Mutational analysis of a minibinder against a CENP-V/GFA domain-containing protein

The target was a CENP-V/GFA domain-containing protein from Apatococcus.

Target sequence: MSVSVNGGCLCGALRYTSTPYNEKAANYCHCRLCQKANGAPVVVFTWVPKENFKFAKGKPQRYATSDKGERLFCGTCGTQVGFETKGPVVGVTVPTLDNPEDFAPQQHIFVSSKQPWFKDNDGLPHLKEGPDSESI

Starting binder sequence: NKKLEQARKYAEEAKAESERLDKASMEGLEKYGLDPDAVRMTAMNMFQAYYQYSDDVEDEDPEFSDELFEQGNRMAYVVFRVAAIMAQ

Predicted starting complex, target first:
């Protein structure tokens, strides 16, 4: 079944929407880029087609973290709402969704970069690297 | 250096599956006896892996990074193509 992806920043100045997407896939990402970009030990992302994703209110600030993508954030309050690739994908920061409870993460990825003091024993698969990597 | 070796191994091992899923999603999953949900989940995991390896090797081998990114894009299109079919 299709799921709408609507959300925004803390202060309400930046809002996004996407046409329905037929998958609620989400991961806990422990990579160092995610940690630094969000100021957090882990981040939860889901993904939507770029062609279906738009900012319904406001314009994001953008920061290129690589030649292939930009982090998107609110210039007023600093909330990181996602990242846009040069390809067909926009990653959306699940906690910025209006209904984040709909996107429960199904696994942990890049656990090799997890901070050792962060406790995450929750019974989900823990993948050392990306989604196709060996479980720990 | 270690990340570059891991990325090369992934690209070699994933190549046949990438080509198979791309072809099947273009021609019709039923023709190949493939479950749409399984294809979408596999392609979704593959595009994420390709993108991360692309980022991992960008500084050391930018050309290989571009190749990985293009494979990631291909798998992302598989995901969206299959999702659109399933929504009909």
């Amino acid at each position: 079944m299709s799921v709408s992806v609507n959300g925004g920043c803390l202060c309400g100045a930046l809002r996004y929407t996407s046409t329905p997407y037929n998958e609620k896939a989400a991961n806990y990402c422990h990579c160092r880029l995610c940690q630094k970009a969000n100021g957090a030990p882990v981040v939860v992302f889901t993904w939507v087609p770029k062609e279906n994703f738009k900012f319904a209110k406001g314009k994001p600030q953008r920061y290129a973290t690589s030649d292939k993508g930009e982090r998107l954030f609110c210039g007023t309050c600093g909330t990181q709402v996602g990242f846009e690739t040069k390809g067909p994908v926009v990653g959306v920061t699940v906690p910025t969704l209006d209904n984040p409870e709909d996107f429960a993460p199904q696994q942990h990825i890049f656990v090799s970069s997890k901070q050792p003091w962060f406790k995450d024993n929750d019974g989900l698969p823990h993948l050392k690297e990306g989604p196709d990597s060996e479980s720990i | 250096n270690k990340k570059l070796e891991q990325a090369r191994k992934y690209a070699e091992e994933a190549k046949a599956e990438s080509e198979r899923l791309d072809k099947a999603s273009m021609e019709g999953l039923e023709k190949y006896g493939l479950d749409p949900d399984a294809v979408r989940m596999t392609a979704m995991n593959m595009f994420q892996a390709y993108y991360q390896y692309s980022d991992d090797v960008e500084d050391e081998d930018p050309e290989f990074s571009d190749e990985l990114f293009e494979q990631g894009n291909r798998m992302a299109y598989v995901v969206f193509r299959v999702a659109a079919i399933m929504a009909q």

All structures and changes in binding described here were predicted by computation, and none was observed experimentally.

(1) Mutation of S to D at binder position 65 was computed to be strongly unfavorable. S65, on helix 3, had formed a hydrogen bond with target K68. Although aspartate can pair with lysine, the variant could not be placed reliably on the target, suggesting that the size and geometry of serine mattered more than a complementary charge.

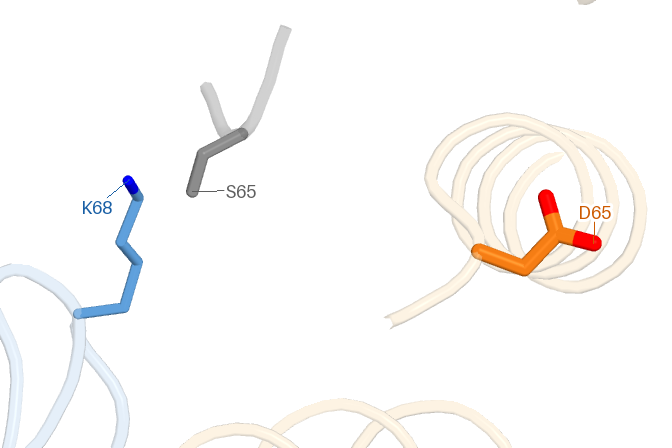
S (gray) to D (orange) at position 65, overlaid on the earlier pose, with target K68 in blue. Throughout, dashed lines are the polar contacts of just the one model drawn; the description keeps to bonds found in a majority of the models.

(2) The predicted effect of S to A at position 54 with S to W at position 65 was strongly negative. Binder S54, on helix 2, had only grazed target K68, the hydrogen-bond partner of S65. No dependable binding mode emerged. The bulky tryptophan may not have fitted beside the lysine, but the two mutations were not separated.

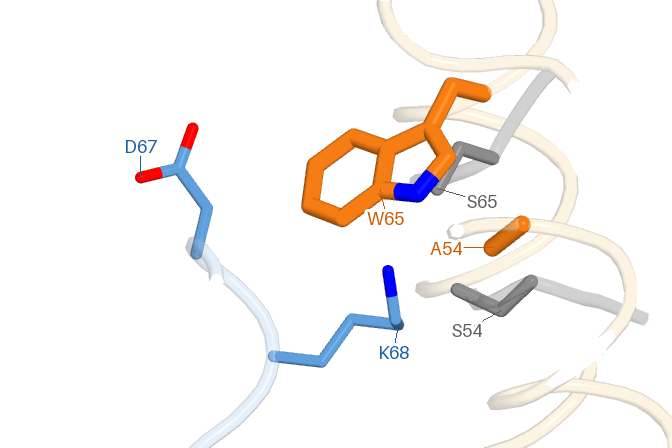
S to A at position 54 and S to W at position 65, with target D67 and K68.

(3) Combining N to Y at position 45 with E to N at position 58 was computed to be highly unfavorable. On binder helix 2, N45 had rested against target P131, while E58 had contacted target S66 and D67 and hydrogen-bonded to the D67 backbone. The modelled complex was too uncertain to show which mutation was responsible.

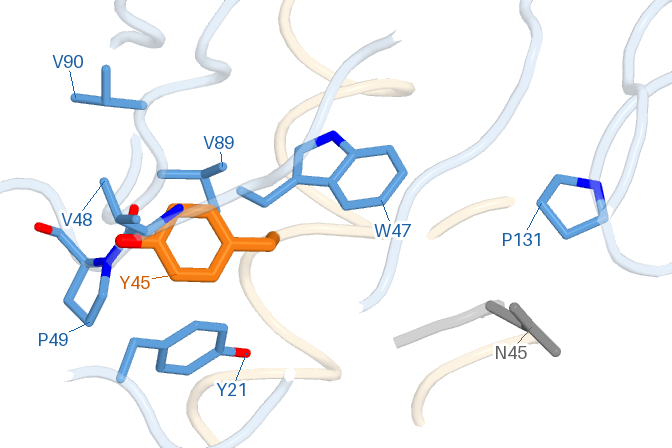
N to Y at position 45, overlaid on the earlier pose, with target residues including W47, V89 and P131.

(4) For R to F at position 20 with A to I at position 76, the predicted effect was positive. Position 20, on helix 1, made no persistent target contact with either side chain. On helix 3, A76 had touched target P88, and isoleucine reached both P88 and V89. Fuller coverage of this nonpolar patch was a plausible cause, although the mutations came together and other contacts also rearranged. This variant became the working design.

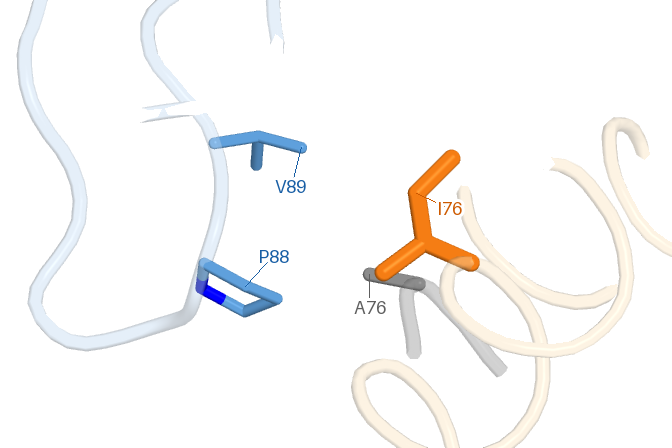
A to I at position 76, with target P88 and V89.

(5) Changing S to E at position 54 of the new working design was computed to be strongly unfavorable. The serine had made only marginal contact with target K68, yet its replacement left no credible binding orientation. The site may not accommodate a longer, charged side chain, even near a lysine.

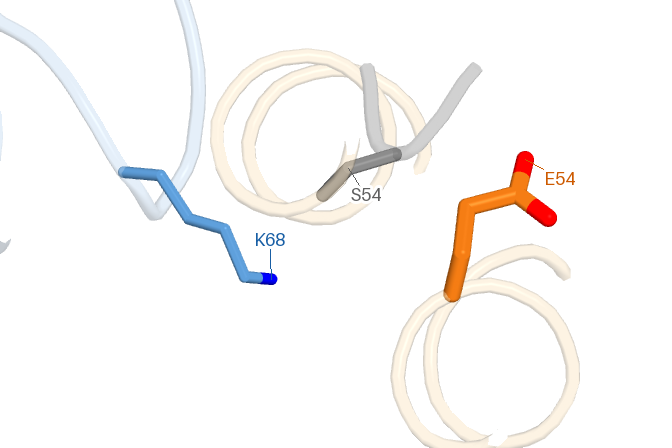
S to E at position 54, overlaid on the earlier pose, with target K68.

(6) A variant carrying A to K at position 49 and S to P at position 54 had a large negative predicted effect. Binder A49 had lain at the edge of target P131 and D132, and binder S54 near target K68. No reliable complex was obtained. Proline could have distorted helix 2, or lysine could have crowded the interface.

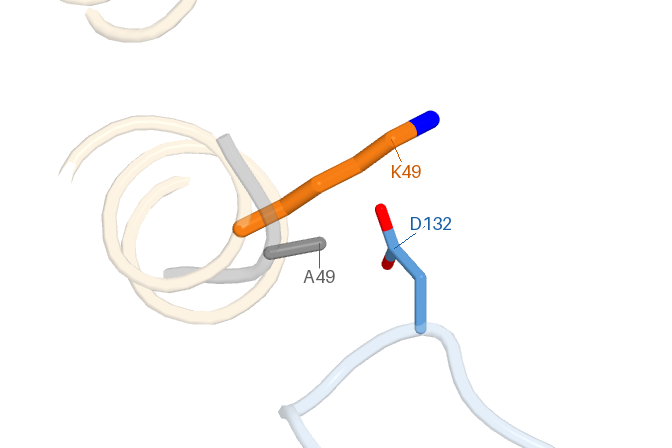
A to K at position 49, with target D132.

(7) Together, A to L at position 49 and I to K at position 76 were computed to be very unfavorable. The binder's placement became uncertain. Lysine put a charge where isoleucine had covered the nonpolar target residues P88 and V89, and leucine added bulk near target P131 and D132. Either could have contributed.

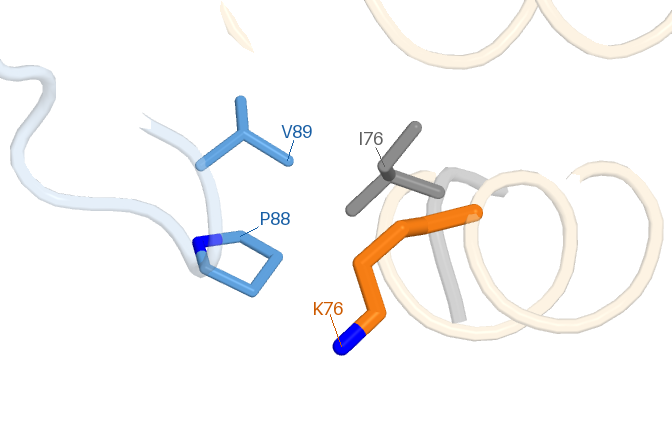
I to K at position 76, with target P88 and V89.

(8) The predicted effect was negative for Y to F at position 50 with I to A at position 76. Neither residue at position 50, on helix 2, engaged the target consistently, while alanine at 76 only brushed target P88 and V89. This supported a role for isoleucine packing, although a cost from removing the tyrosine hydroxyl could not be excluded.

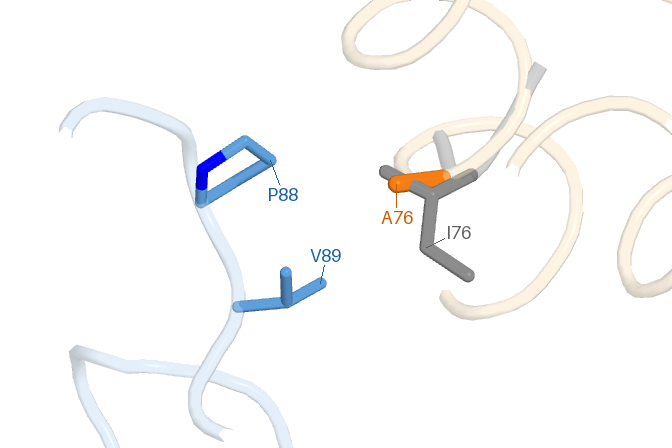
I to A at position 76, with target P88 and V89.

(9) Mutation of Y to L at position 77 was computed to be favorable. Both side chains lay against target P88 from helix 3. Elsewhere, binder A49 gained contact with target D132, binder N45 lost its contacts with target Q107 and D132, and binder Q48 lost its packing against target W47. Leucine may have fitted the proline better, but the contacts gave no clear explanation. The mutation was kept in the working design.

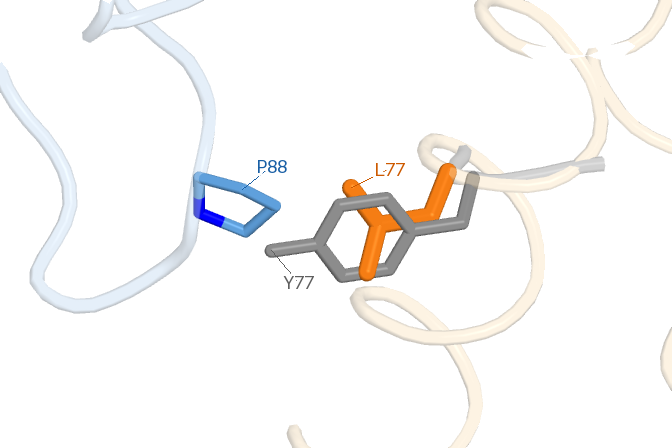
Y to L at position 77, with target P88.

(10) Pairing S to D at position 54 with E to Q at position 58 gave a strongly negative predicted effect. Both binder positions had faced the target segment from S66 to K68, and the variant had no well-defined binding mode. The result resembled that of glutamate at position 54, so aspartate was a possible cause, though it was not tested alone.

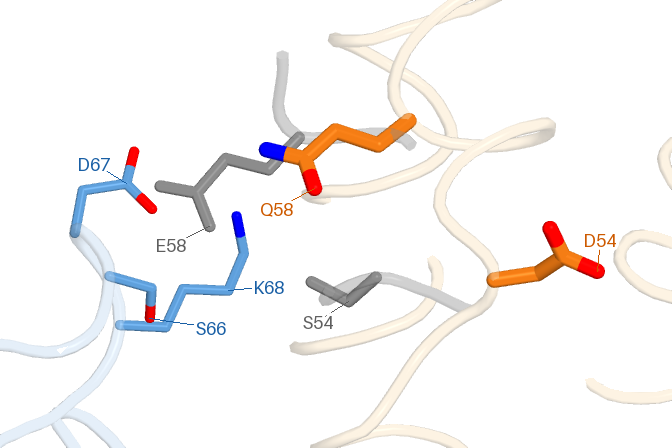
S to D at position 54 and E to Q at position 58, with target S66, D67 and K68.

(11) The combination of R to V at position 40 and Q to E at position 52 was computed to be unfavorable. Valine removed the salt bridge from helix 2 to target E23. Binder E52 retained contact with target F110, added a hydrogen bond to its backbone and reached target K128. However, the binder shifted, and its Y10 lost a hydrogen bond to target D132. The gains apparently did not offset the losses.

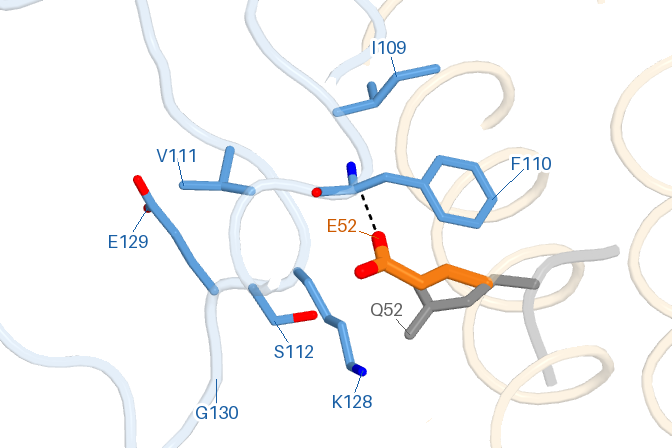
Q to E at position 52, with target residues including F110 and K128.

(12) With F to L at position 47 and Q to Y at position 48, the predicted effect was strongly negative. On helix 2, F47 had packed against target W47 and V89, whereas leucine held neither. Y48 preserved glutamine's hydrogen bonds to target N27 and W47 and reached target I109, F110 and L127, but the binder moved. Lost aromatic packing, displacement by the larger tyrosine, or both may have been responsible.

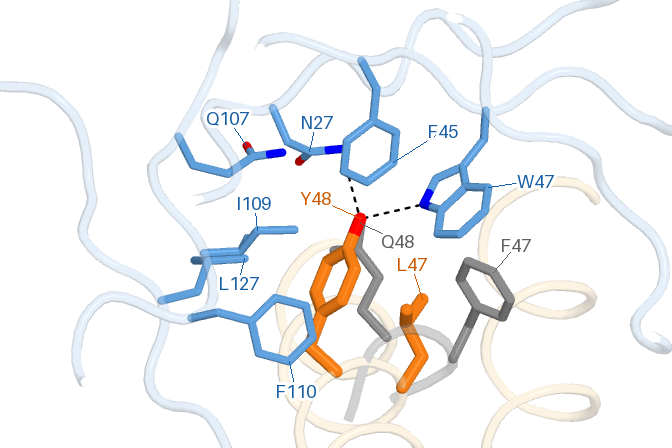
F to L at position 47 and Q to Y at position 48, with target residues including N27, W47 and F110.

(13) Mutation of E to G at position 58 was computed to be essentially neutral. Glycine gave up the contacts with target S66 and D67, including the backbone hydrogen bond, but also removed a negative charge close to D67. These effects may have cancelled. The working design was unchanged.

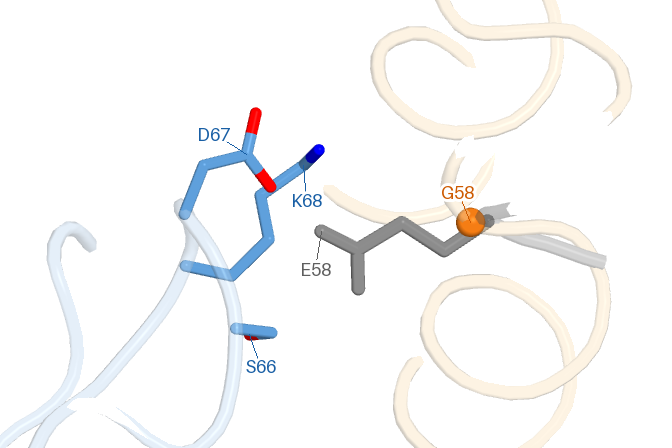
E to G at position 58, with target S66, D67 and K68.

(14) A negative effect was predicted for M to L at position 44 with A to G at position 87. On helix 2, methionine had contacted target E23, whereas the branched leucine met target A25. Near the end of helix 3, glycine loosened the contact with target N22. Either change could have impaired the fit along this target loop.

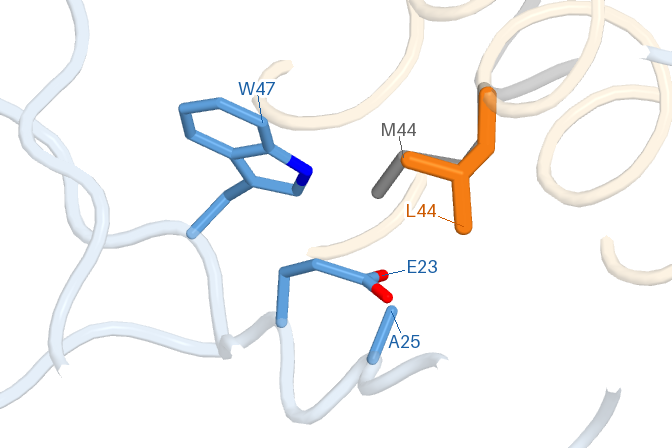
M to L at position 44, with target E23, A25 and W47.

(15) Changing S to T at position 65 was computed to be unfavorable. Threonine kept a hydroxyl but lost the hydrogen bond to target K68, and binder Y10, M44 and N45 also lost interactions. Taken with the aspartate and tryptophan variants, this suggested a tightly constrained site where even an added methyl group interfered.

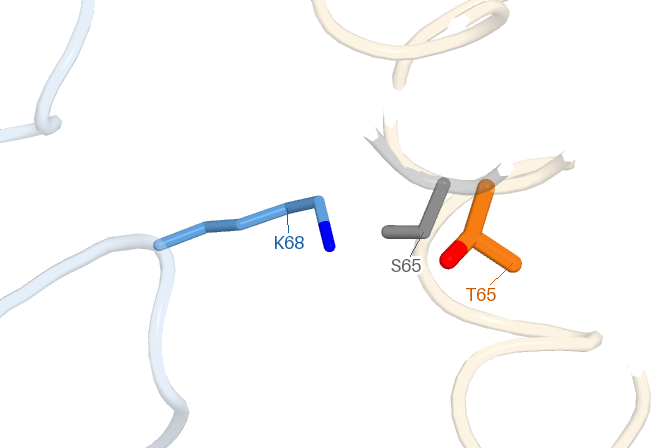
S to T at position 65, with target K68.

(16) For R to V at position 40 with E to Q at position 58, the predicted effect was negative. The salt bridge to target E23 disappeared, and glutamine only skimmed target S66. Several binder residues gained contact with target Y21, apparently without compensating. Since position 58 had tolerated glycine, loss of the arginine was the likelier cause.

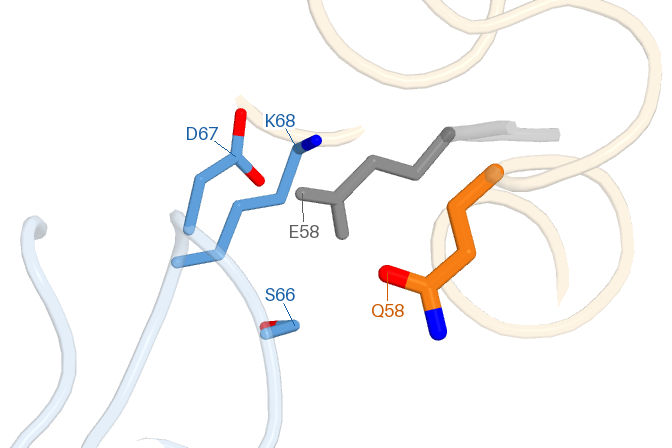
E to Q at position 58, with target S66, D67 and K68.

(17) Introducing Q to K at position 6 and M to Q at position 26 left predicted binding about the same. Neither helix 1 position had made a lasting target contact. Lysine formed a salt bridge with target E129, perhaps too exposed to solvent to add much, while position 26 remained unengaged. Neither mutation was retained.

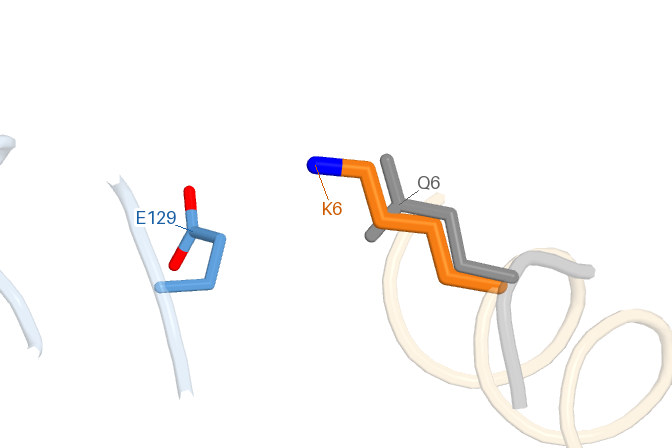
Q to K at position 6, with target E129.

(18) A variant with E to P at position 58 and A to L at position 87 was computed to be highly unfavorable. No trustworthy arrangement of the complex emerged. Because the contacts of binder E58 had appeared dispensable, more plausible causes were distortion of helix 2 by proline or crowding of target N22 by leucine.

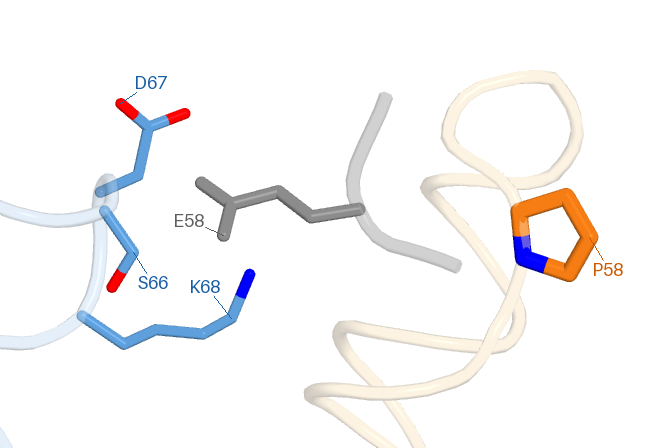
E to P at position 58, overlaid on the earlier pose, with target S66, D67 and K68.

The best design was variant 9, which carried R to F at position 20, A to I at position 76 and Y to L at position 77. Their combined predicted effect relative to the start was strongly positive, and the interface was modelled with moderate confidence.

Final binder sequence: NKKLEQARKYAEEAKAESEFLDKASMEGLEKYGLDPDAVRMTAMNMFQAYYQYSDDVEDEDPEFSDELFEQGNRMILVVFRVAAIMAQ

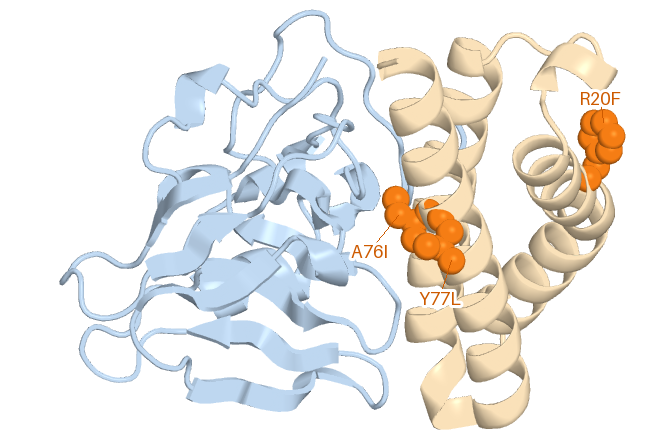
The final complex, with the target in pale blue, the binder in pale orange and the side chains that differ from the start as orange spheres.

Overall, the predictions favored a binder that covered target P88, V89 and W47 with nonpolar side chains from helices 2 and 3: aliphatic I76 and L77 alongside aromatic F47, Y51 and F80. Polar contacts accompanied this patch. Binder R40 paired with target E23, binder S65 and D66 held target K68, binder Q48 hydrogen-bonded to target N27 and W47, and binder Y10 to target D132. The roles of binder Y10, Y51, D66 and F80 rested on modelled contacts alone.

Single mutations argued against aspartate or threonine at binder position 65 and glutamate at 54, leaving the small serine preferred at both, while position 58 tolerated glycine. Less directly, paired mutations disfavored alanine or lysine at 76, valine at 40, leucine at 44 or 47, larger side chains at 45, 48 and 49, and proline in helix 2.